# Minibinder variants against Single-stranded DNA-binding protein 2

The target was Single-stranded DNA-binding protein 2.

Target sequence: MNETIVCVVGNVATRPVYRELASGASARFRLAVTSRYWDREKSEWKDGHTNFFTVWANRALATNVGASLSVGDPVVVQGRLKVRTEAREGQNWTSADIDALAVGHDLSRGTSAFRRPSAKDGEAGVSPAARPEPNWETEPGSQPSVEHQPQPEPAGVT

Starting binder sequence: GFEMELNYDPEAGLPLEVLRVVFRLHMKIRRGELTDREAERFRRELRRLMKKYPFTVRIRRAQ

Predicted structure:
């Protein structure tokens, strides 16, 4: 297994496109990764080169990406990098694709509202107000009232 | 502030040349950093790109 594993930090550049495939859900979005450097003459940080990646997400990650990400969001993506070249209309086009293993909001750049998945999201298996969905046993000393973000924040600007 | 209205075929996606401009514009709008002069520069650049590629974009002053 000689896969190239990368972890990249950037901004969502396009809204995720969602598809249902025979193998499960799939989503795709573009990610912009911009280098930063210190400009001594102006005493400020400046943007350097921007790399664009195509990020692919599958199954539950695809659904969660589609429900969670907006254009511009700061994110961290970990996954398998694949560089492809294809011929198109007499020219070679190179793309950098990441098959995502994990995607999350970059909390060094803001906050995020996390919602725990239920055992049967999309079904009415969650009783009104009466049934938290524990994925794990309660840890000794943990406080039930602070384990999860209960209220989502308002939707971001598209 | 400003708003951007972008329309393209999501399955075809955006050419990289377009994506660079549209993304920079989006981030300036989101950060509240876009000036009237910059908006006119973006409009000019995007008009040239719309002649080359199948997408539309409109920049307007928000409420």
């Amino acid at each position: 297994m000689n896969e190239t594993i990368v972890c990249v930090v950037g901004n969502v550049a396009t809204r995720p496109v969602y598809r249902e495939l025979a193998s499960g859900a799939s989503a795709r979005f573009r990610l912009a990764v911009t280098s930063r450097y210190w400009d001594r003459e102006k005493s400020e940080w400046k943007d350097g080169h921007t790399n664009f990646f195509t990020v692919w997400a599958n199954r539950a990650l695809a659904t969660n990406v589609g429900a969670s990400l907006s254009v511009g969001d700061p994110v961290v993506v970990q996954g398998r990098l694949k560089v492809r070249t294809e011929a198109r209309e007499g020219q070679n086009w190179t793309s950098a694709d990441i098959d995502a293993l994990a995607v999350g909001h970059d909390l060094s750049r803001g906050t995020s509202a996390f919602r725990r998945p239920s055992a049967k999201d999309g079904e009415a298996g969650v009783s009104p107000a009466a049934r938290p969905e524990p994925n794990w046993e309660t840890e000794p000393g943990s406080q039930p009232s602070v384990e999860h973000q209960p209220q989502p924040e308002p939707a971001g600007v598209t | 502030g400003f708003e951007m209205e972008l329309n393209y075929d999501p399955e075809a996606g955006l050419p990289l040349e377009v994506l660079r401009v549209v993304f920079r514009l989006h981030m300036k709008i989101r950060r509240g950093e876009l000036t009237d002069r910059e908006a006119e520069r973006f409009r000019r650049e995007l008009r040239r790109l719309m002649k080359k590629y199948p997408f539309t974009v409109r920049i307007r002053r928000a409420q």

All structures and changes in binding described here were computational predictions, and none was checked by experiment.

## Helix 1 and the preceding loop

The first binder variant was L14→W + L16→Q + M27→S. Loop residue L14 had hydrogen-bonded through its backbone to target R30, while in helix 1, L16 lay against target F52 and M27 grazed target N11 and G72. The outcome was a large predicted loss, with no reliable binding pose. Placing polar glutamine beside an aromatic ring may have contributed.

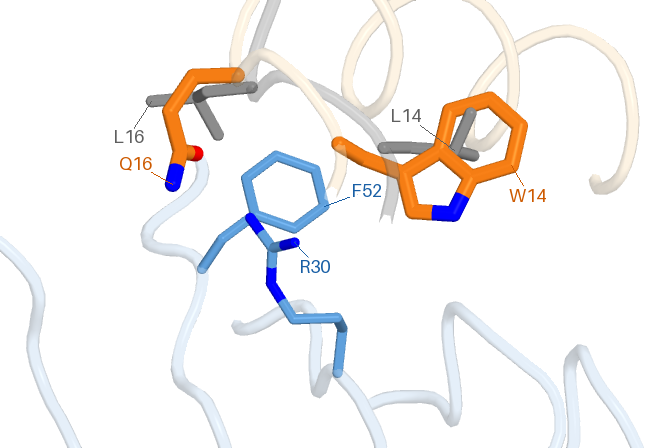
L16→Q and L14→W overlaid on the parent pose near target R30 and F52, with old side chains gray, new ones orange and target residues blue. Here and below, any dashes link polar atoms that lie close in one sampled model; the description keeps to bonds found in a majority of the models.

H26→R + R30→L changed two helix 1 residues. H26 had touched target V71 and hydrogen-bonded to its backbone; binder R30 had bonded to the backbones of target V71 and G72 and formed a salt bridge with D73. Predicted binding was improved, and this became the parent sequence. R26 still rested on target V71, while L30 only brushed V71 and G72. The contacts did not explain the gain, since polar bonds were lost.

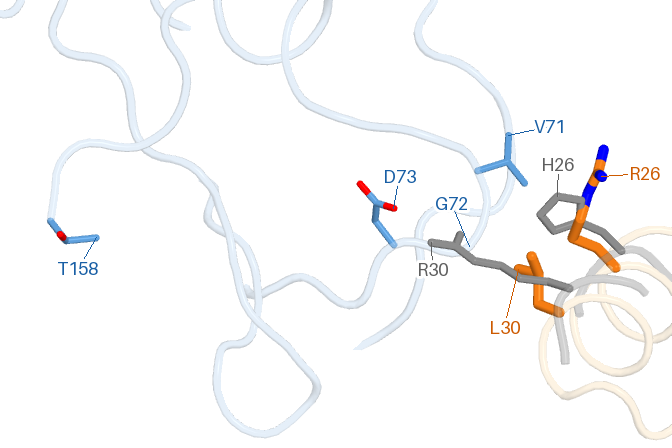
R30→L and H26→R beside target V71, G72 and D73.

In P10→F + M27→F, phenylalanines replaced a loop proline whose backbone bonded to target R28 and the methionine near target N11. The pair was predicted to diminish binding sharply, and no dependable pose emerged. Either rigid ring may have been hard to accommodate.

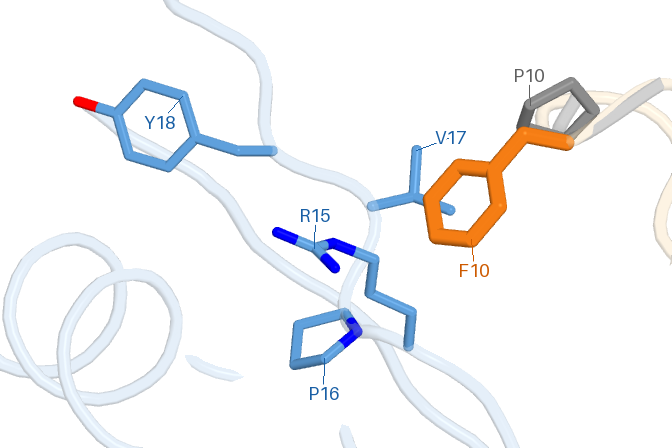
P10→F overlaid on the parent pose near target R15, P16, V17 and Y18.

L16→N + L19→V + R20→Y altered three helix residues that all touched target F52. L19 also contacted target R30, and R20 hydrogen-bonded to the backbone of target T50. Predicted binding was greatly reduced, and the binder could not be placed with confidence. The swaps probably dismantled the nonpolar cover over target F52.

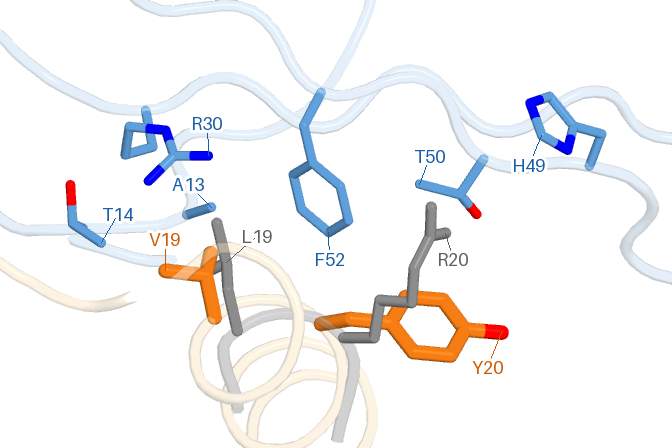
L19→V and R20→Y near target R30, T50 and F52.

L16→F + L19→A enlarged one leucine on target F52 and shortened the other, which also met target R30. This was computed to be strongly unfavorable, leaving the pose uncertain. Both replacements were hydrophobic, suggesting that shape mattered as well as nonpolar character.

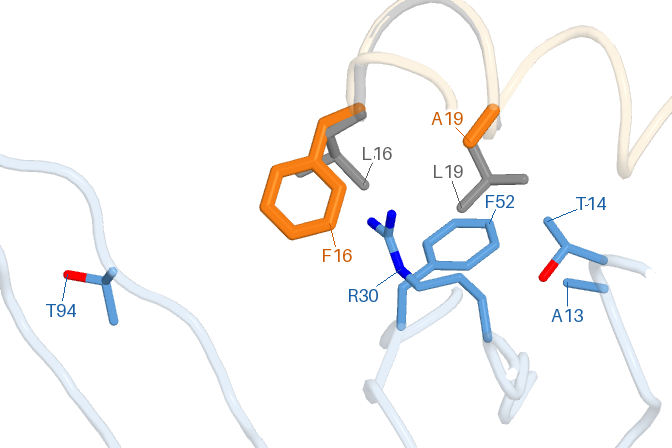
L16→F and L19→A overlaid on the parent pose near target R30 and F52.

L19→F + R31→Q changed the leucine between target R30 and F52, along with a helix arginine that paired with target D47 but lay near the like-charged target R36. A large predicted loss followed, without a credible pose. Crowding at position 19 or removal of the salt bridge could have been responsible.

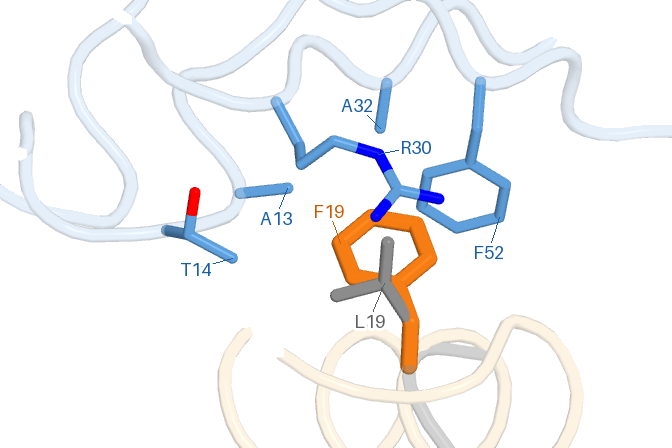
L19→F overlaid on the parent pose near target A13, R30 and F52.

P10→Y + L14→Y replaced two loop residues whose backbones bonded to target R28 and R30, respectively. Predicted binding was reduced. Y10 settled against target V17 and Y14 against target T14, but both hydrogen bonds disappeared, and the new packing apparently did not compensate.

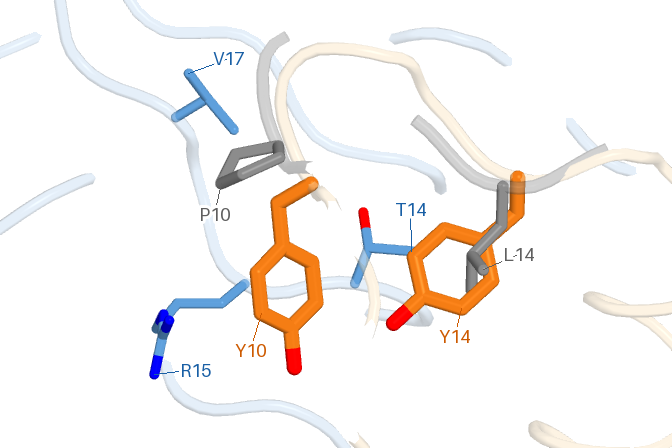
P10→Y and L14→Y beside target T14, R15 and V17.

The next variant was E11→R + L16→Y + R26→Q. Loop residue E11 had made a salt bridge with target R19 and a backbone bond to target R28; L16 and R26 had rested on target F52 and V71. The combination was computed to be unfavorable. Y16 and Q26 kept those partners, but R11 only skimmed target R28, and the pose shifted, breaking the bond from R20 to target T50. A positive charge probably suited the arginine-rich surface poorly.

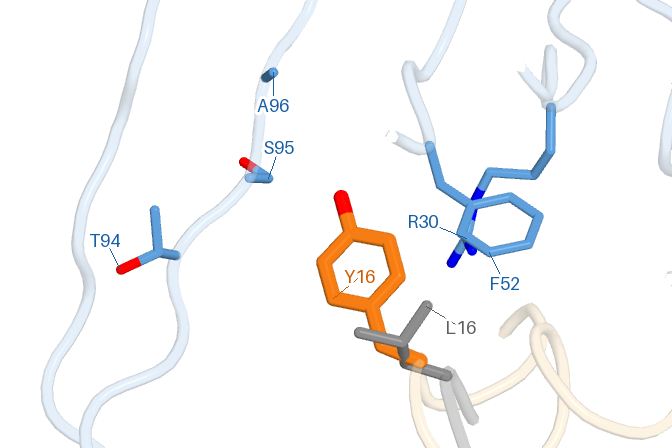
L16→Y near target R30, F52 and T94.

L16→W + L30→Y put aromatic rings in place of the leucine on target F52 and the one loosely touching target V71 and G72. The swaps were predicted to diminish binding severely, and no pose was well supported. Tryptophan may have been too bulky beside target F52.

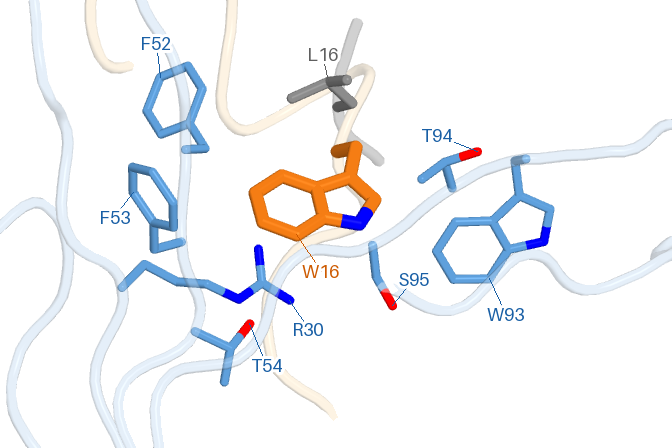
L16→W near target R30, F52 and T94.

L14→Q + M27→N + R31→N introduced amides at positions that had bonded to target R30, grazed target N11 and G72, and paired with target D47, respectively. The predicted loss was large, and the binder's placement was unresolved. Losing two hydrophobic side chains and a salt bridge together offered a possible explanation.

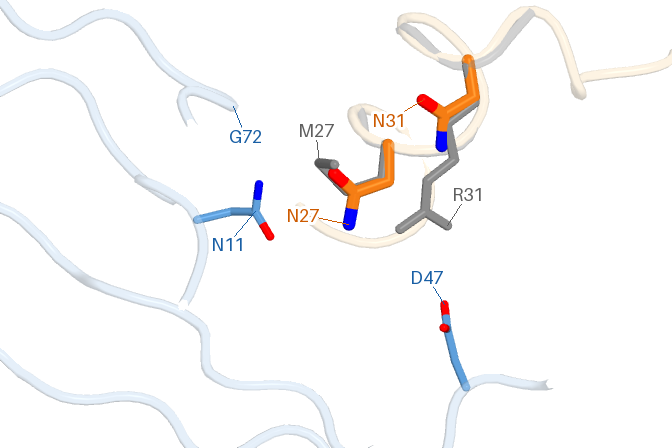
M27→N and R31→N overlaid on the parent pose near target N11, D47 and G72.

## The loop and the surface around target R28

In P10→E + A12→P + R37→E, only P10 had made a steady contact, its backbone bond to target R28; A12 lay in the loop and R37 in helix 2. The swaps were predicted to boost binding and entered the parent sequence.

In a shifted pose, E10 touched target V17 and formed salt bridges with R19 and R28. P12 nestled against target V17, R28 and F29, its backbone bonding to target R30, while E37 made no lasting contact. E11 traded its bonds to target R19 and R28 for contact with T14 and a bond to the R15 backbone, and binder R26 gained a bond to the backbone of target A13. Complementary charge and a stiffer loop plausibly helped, although no swap was tested alone.

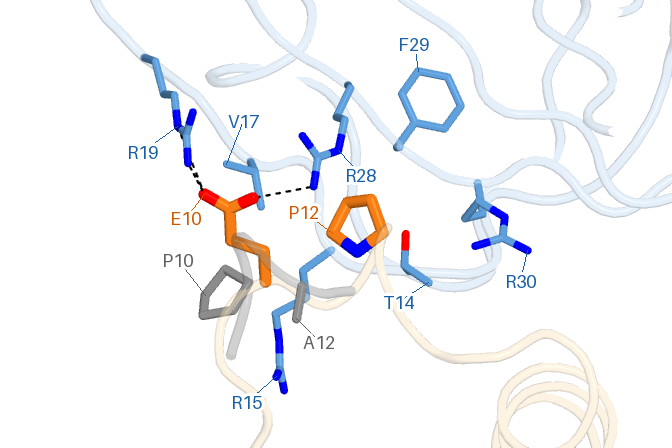
A12→P and P10→E near target V17, R19, R28 and F29, with the old binder overlaid on the new pose.

G13→D + M27→H changed a loop glycine lightly touching target R28 and R30 and the methionine near target N11 and G72. Predicted binding was reduced. D13 gained a salt bridge with target R28, but H27 had no steady partner. The loop may have needed glycine's flexibility, or the helix its methionine.

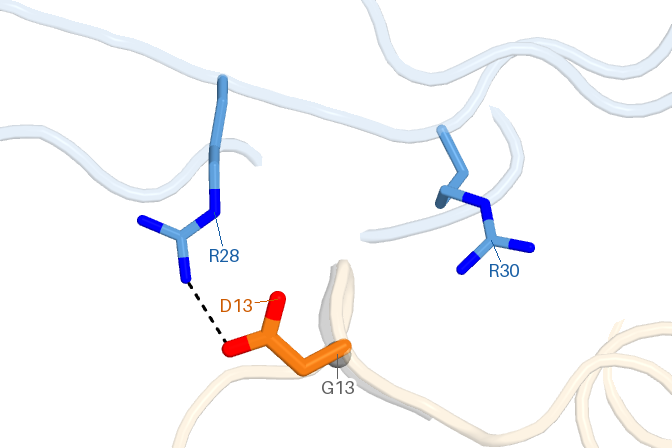
G13→D beside target R28 and R30.

E10→S + L30→K replaced the glutamate bridging target R19 and R28 and the leucine near target V71 and G72. The result was a predicted loss. S10 touched target V17 and made a backbone bond to R28, while K30 scarcely reached target G72. E11 and R31 picked up salt bridges with target R28 and D47, but E11 lost its contacts with target T14 and the R15 backbone. These exchanges apparently could not replace the double charge pairing of E10.

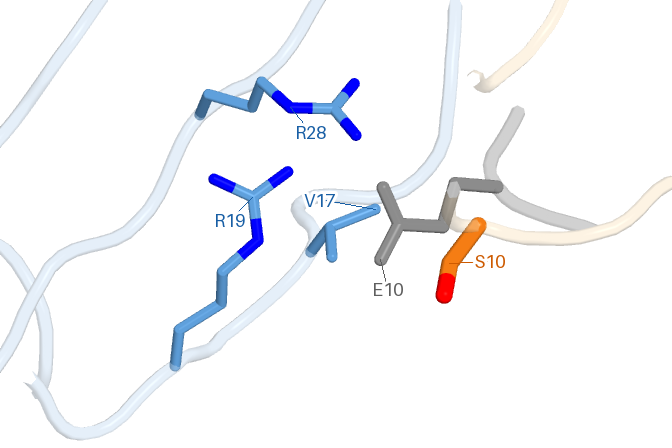
E10→S beside target V17, R19 and R28.

E10→T + L19→Y changed the same glutamate and the leucine lying on target R30 and F52. The pair was computed to be highly unfavorable and gave no trustworthy pose. Threonine could not form salt bridges, and tyrosine may have overfilled the leucine's site.

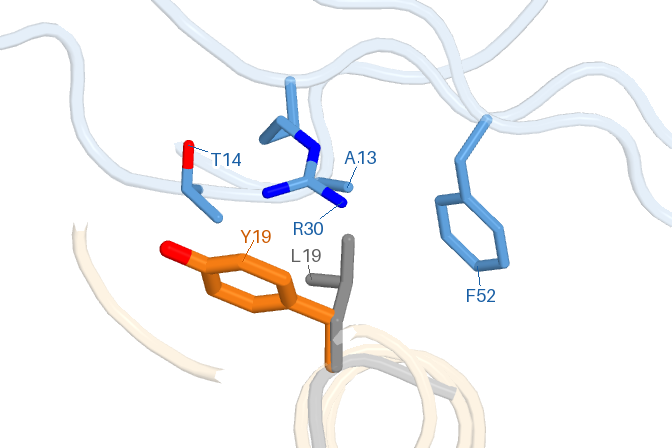
L19→Y overlaid on the parent pose near target A13, R30 and F52.

P12→K + F23→W replaced the proline on target V17, R28 and F29 and the helix phenylalanine on target N11, A13, A32 and F52. Predicted binding was essentially unchanged, and the parent sequence was retained. K12 made no steady contact, whereas W23 kept all of the phenylalanine's partners and added target V12. As the pose shifted, E10 exchanged its salt bridges for one with target R15, and E11 paired with target R19. Broader aromatic packing may have offset the loss of proline.

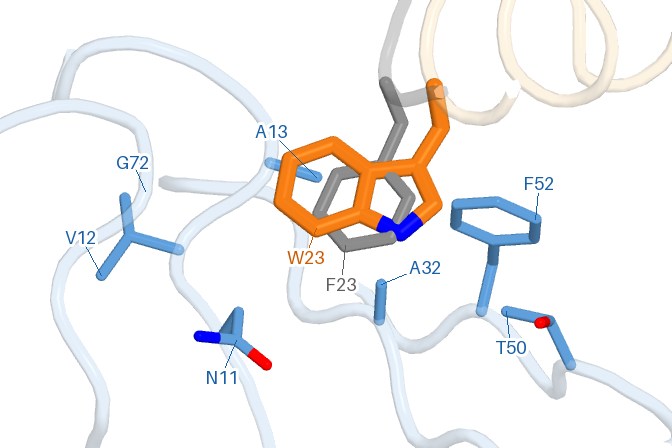
F23→W among target N11, V12, A13, A32 and F52.

## The interface periphery and the helix 1 face

F2→W + R24→E altered residues in strand 1 and helix 1, neither in steady contact with the target. This produced a predicted gain and was carried into the parent sequence. Neither new side chain engaged the target, so contacts gave no explanation. A more negative net charge or a steadier binder fold was a possible cause.

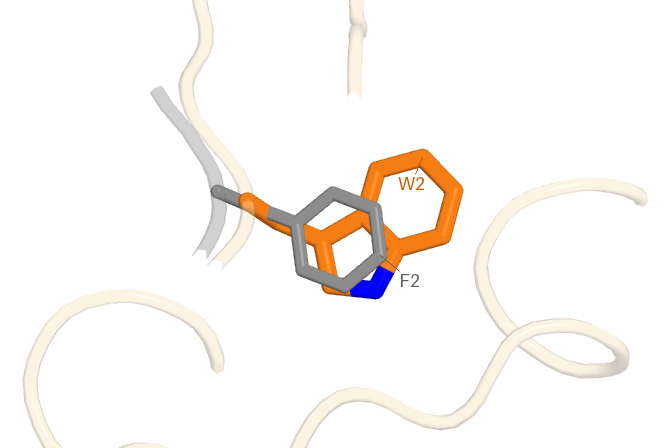
F2→W, with no target residue close enough to be drawn.

E11→K + L16→G + F23→S replaced a glutamate now salt-bridged to target R15 and two hydrophobic residues on target F52. Predicted binding fell steeply. The binder adopted a different pose, with K11 against target R84, G16 bonded backbone to backbone with target N92, and S23 bonded to the backbone of target T50. Reversing the charge while stripping away nonpolar surface probably left too little to hold the original arrangement.

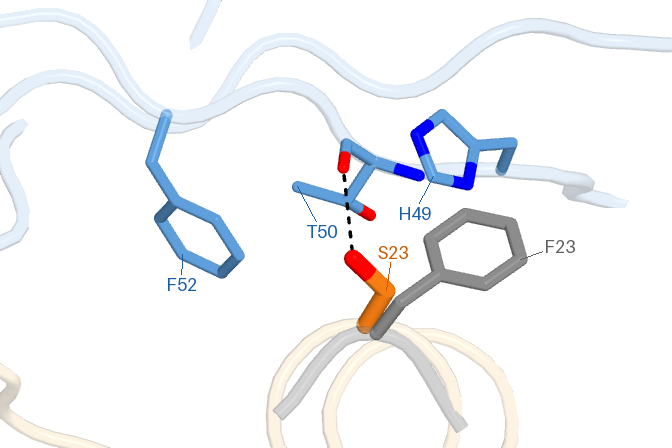
F23→S near target H49, T50 and F52, with the old binder overlaid on the new pose.

E10→D + L19→N shortened the acid that met target V17, R19 and R28 and put a polar residue in place of the leucine on target R30 and F52. A large predicted loss resulted. D10 paired only with target R28, and N19 hydrogen-bonded to target R30 but no longer touched F52. Binder R31 gained a salt bridge with target D47 while approaching the like-charged target R36. Glutamate's reach and leucine's packing may both have been missed.

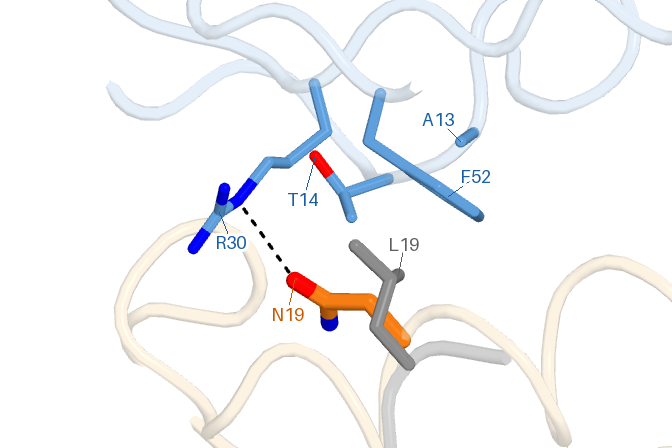
L19→N near target A13, R30 and F52.

E10→V + R20→K + R26→Y changed the glutamate bridging target R19 and R28, plus two arginines bonded to the backbones of target T50 and A13. The variant was computed to be strongly unfavorable. The pose shifted, and V10, K20 and Y26 still touched target V17, F52 and V71, respectively. V10 and Y26 made new hydrogen bonds to target R28 and V71, but the salt bridges at position 10 and both arginines' hydrogen bonds were gone, which likely outweighed those additions.

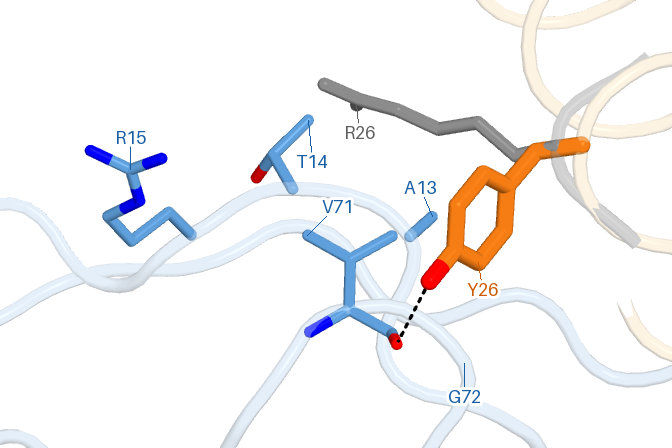
R26→Y near target A13, R15, V71 and G72.

## The complete interface

The best design carried F2→W + P10→E + A12→P + R24→E + H26→R + R30→L + R37→E. Its interface was modelled with confidence, and its predicted binding was greatly improved over the start.

Final binder sequence: GWEMELNYDEEPGLPLEVLRVVFELRMKILRGELTDEEAERFRRELRRLMKKYPFTVRIRRAQ

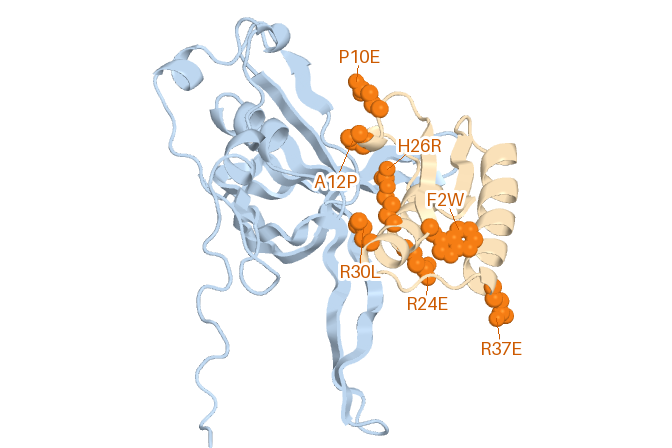
The final complex, with the target pale blue, the binder pale orange and side chains differing from the start as orange spheres.

The predictions favored an acidic loop facing the target's arginines: E10 long enough to reach both target R19 and R28, and E11 beside target R15. P12 supplied compact packing, although its replacement was tolerated alongside W23, and the backbones of P12 and L14 bonded to target R30.

On helix 1, they favored leucines at 16 and 19 and an aromatic residue at 23 around target F52. Arginines at 20 and 26 bonded to the backbones of target T50 and A13, and M27 rested on target N11.

Variants with a basic residue at 11, a shorter or neutral replacement for E10, or any substitute for L14, L16, L19 or M27 all gave predicted losses. Because swaps always came in groups, these preferences remained inferences about the individual positions.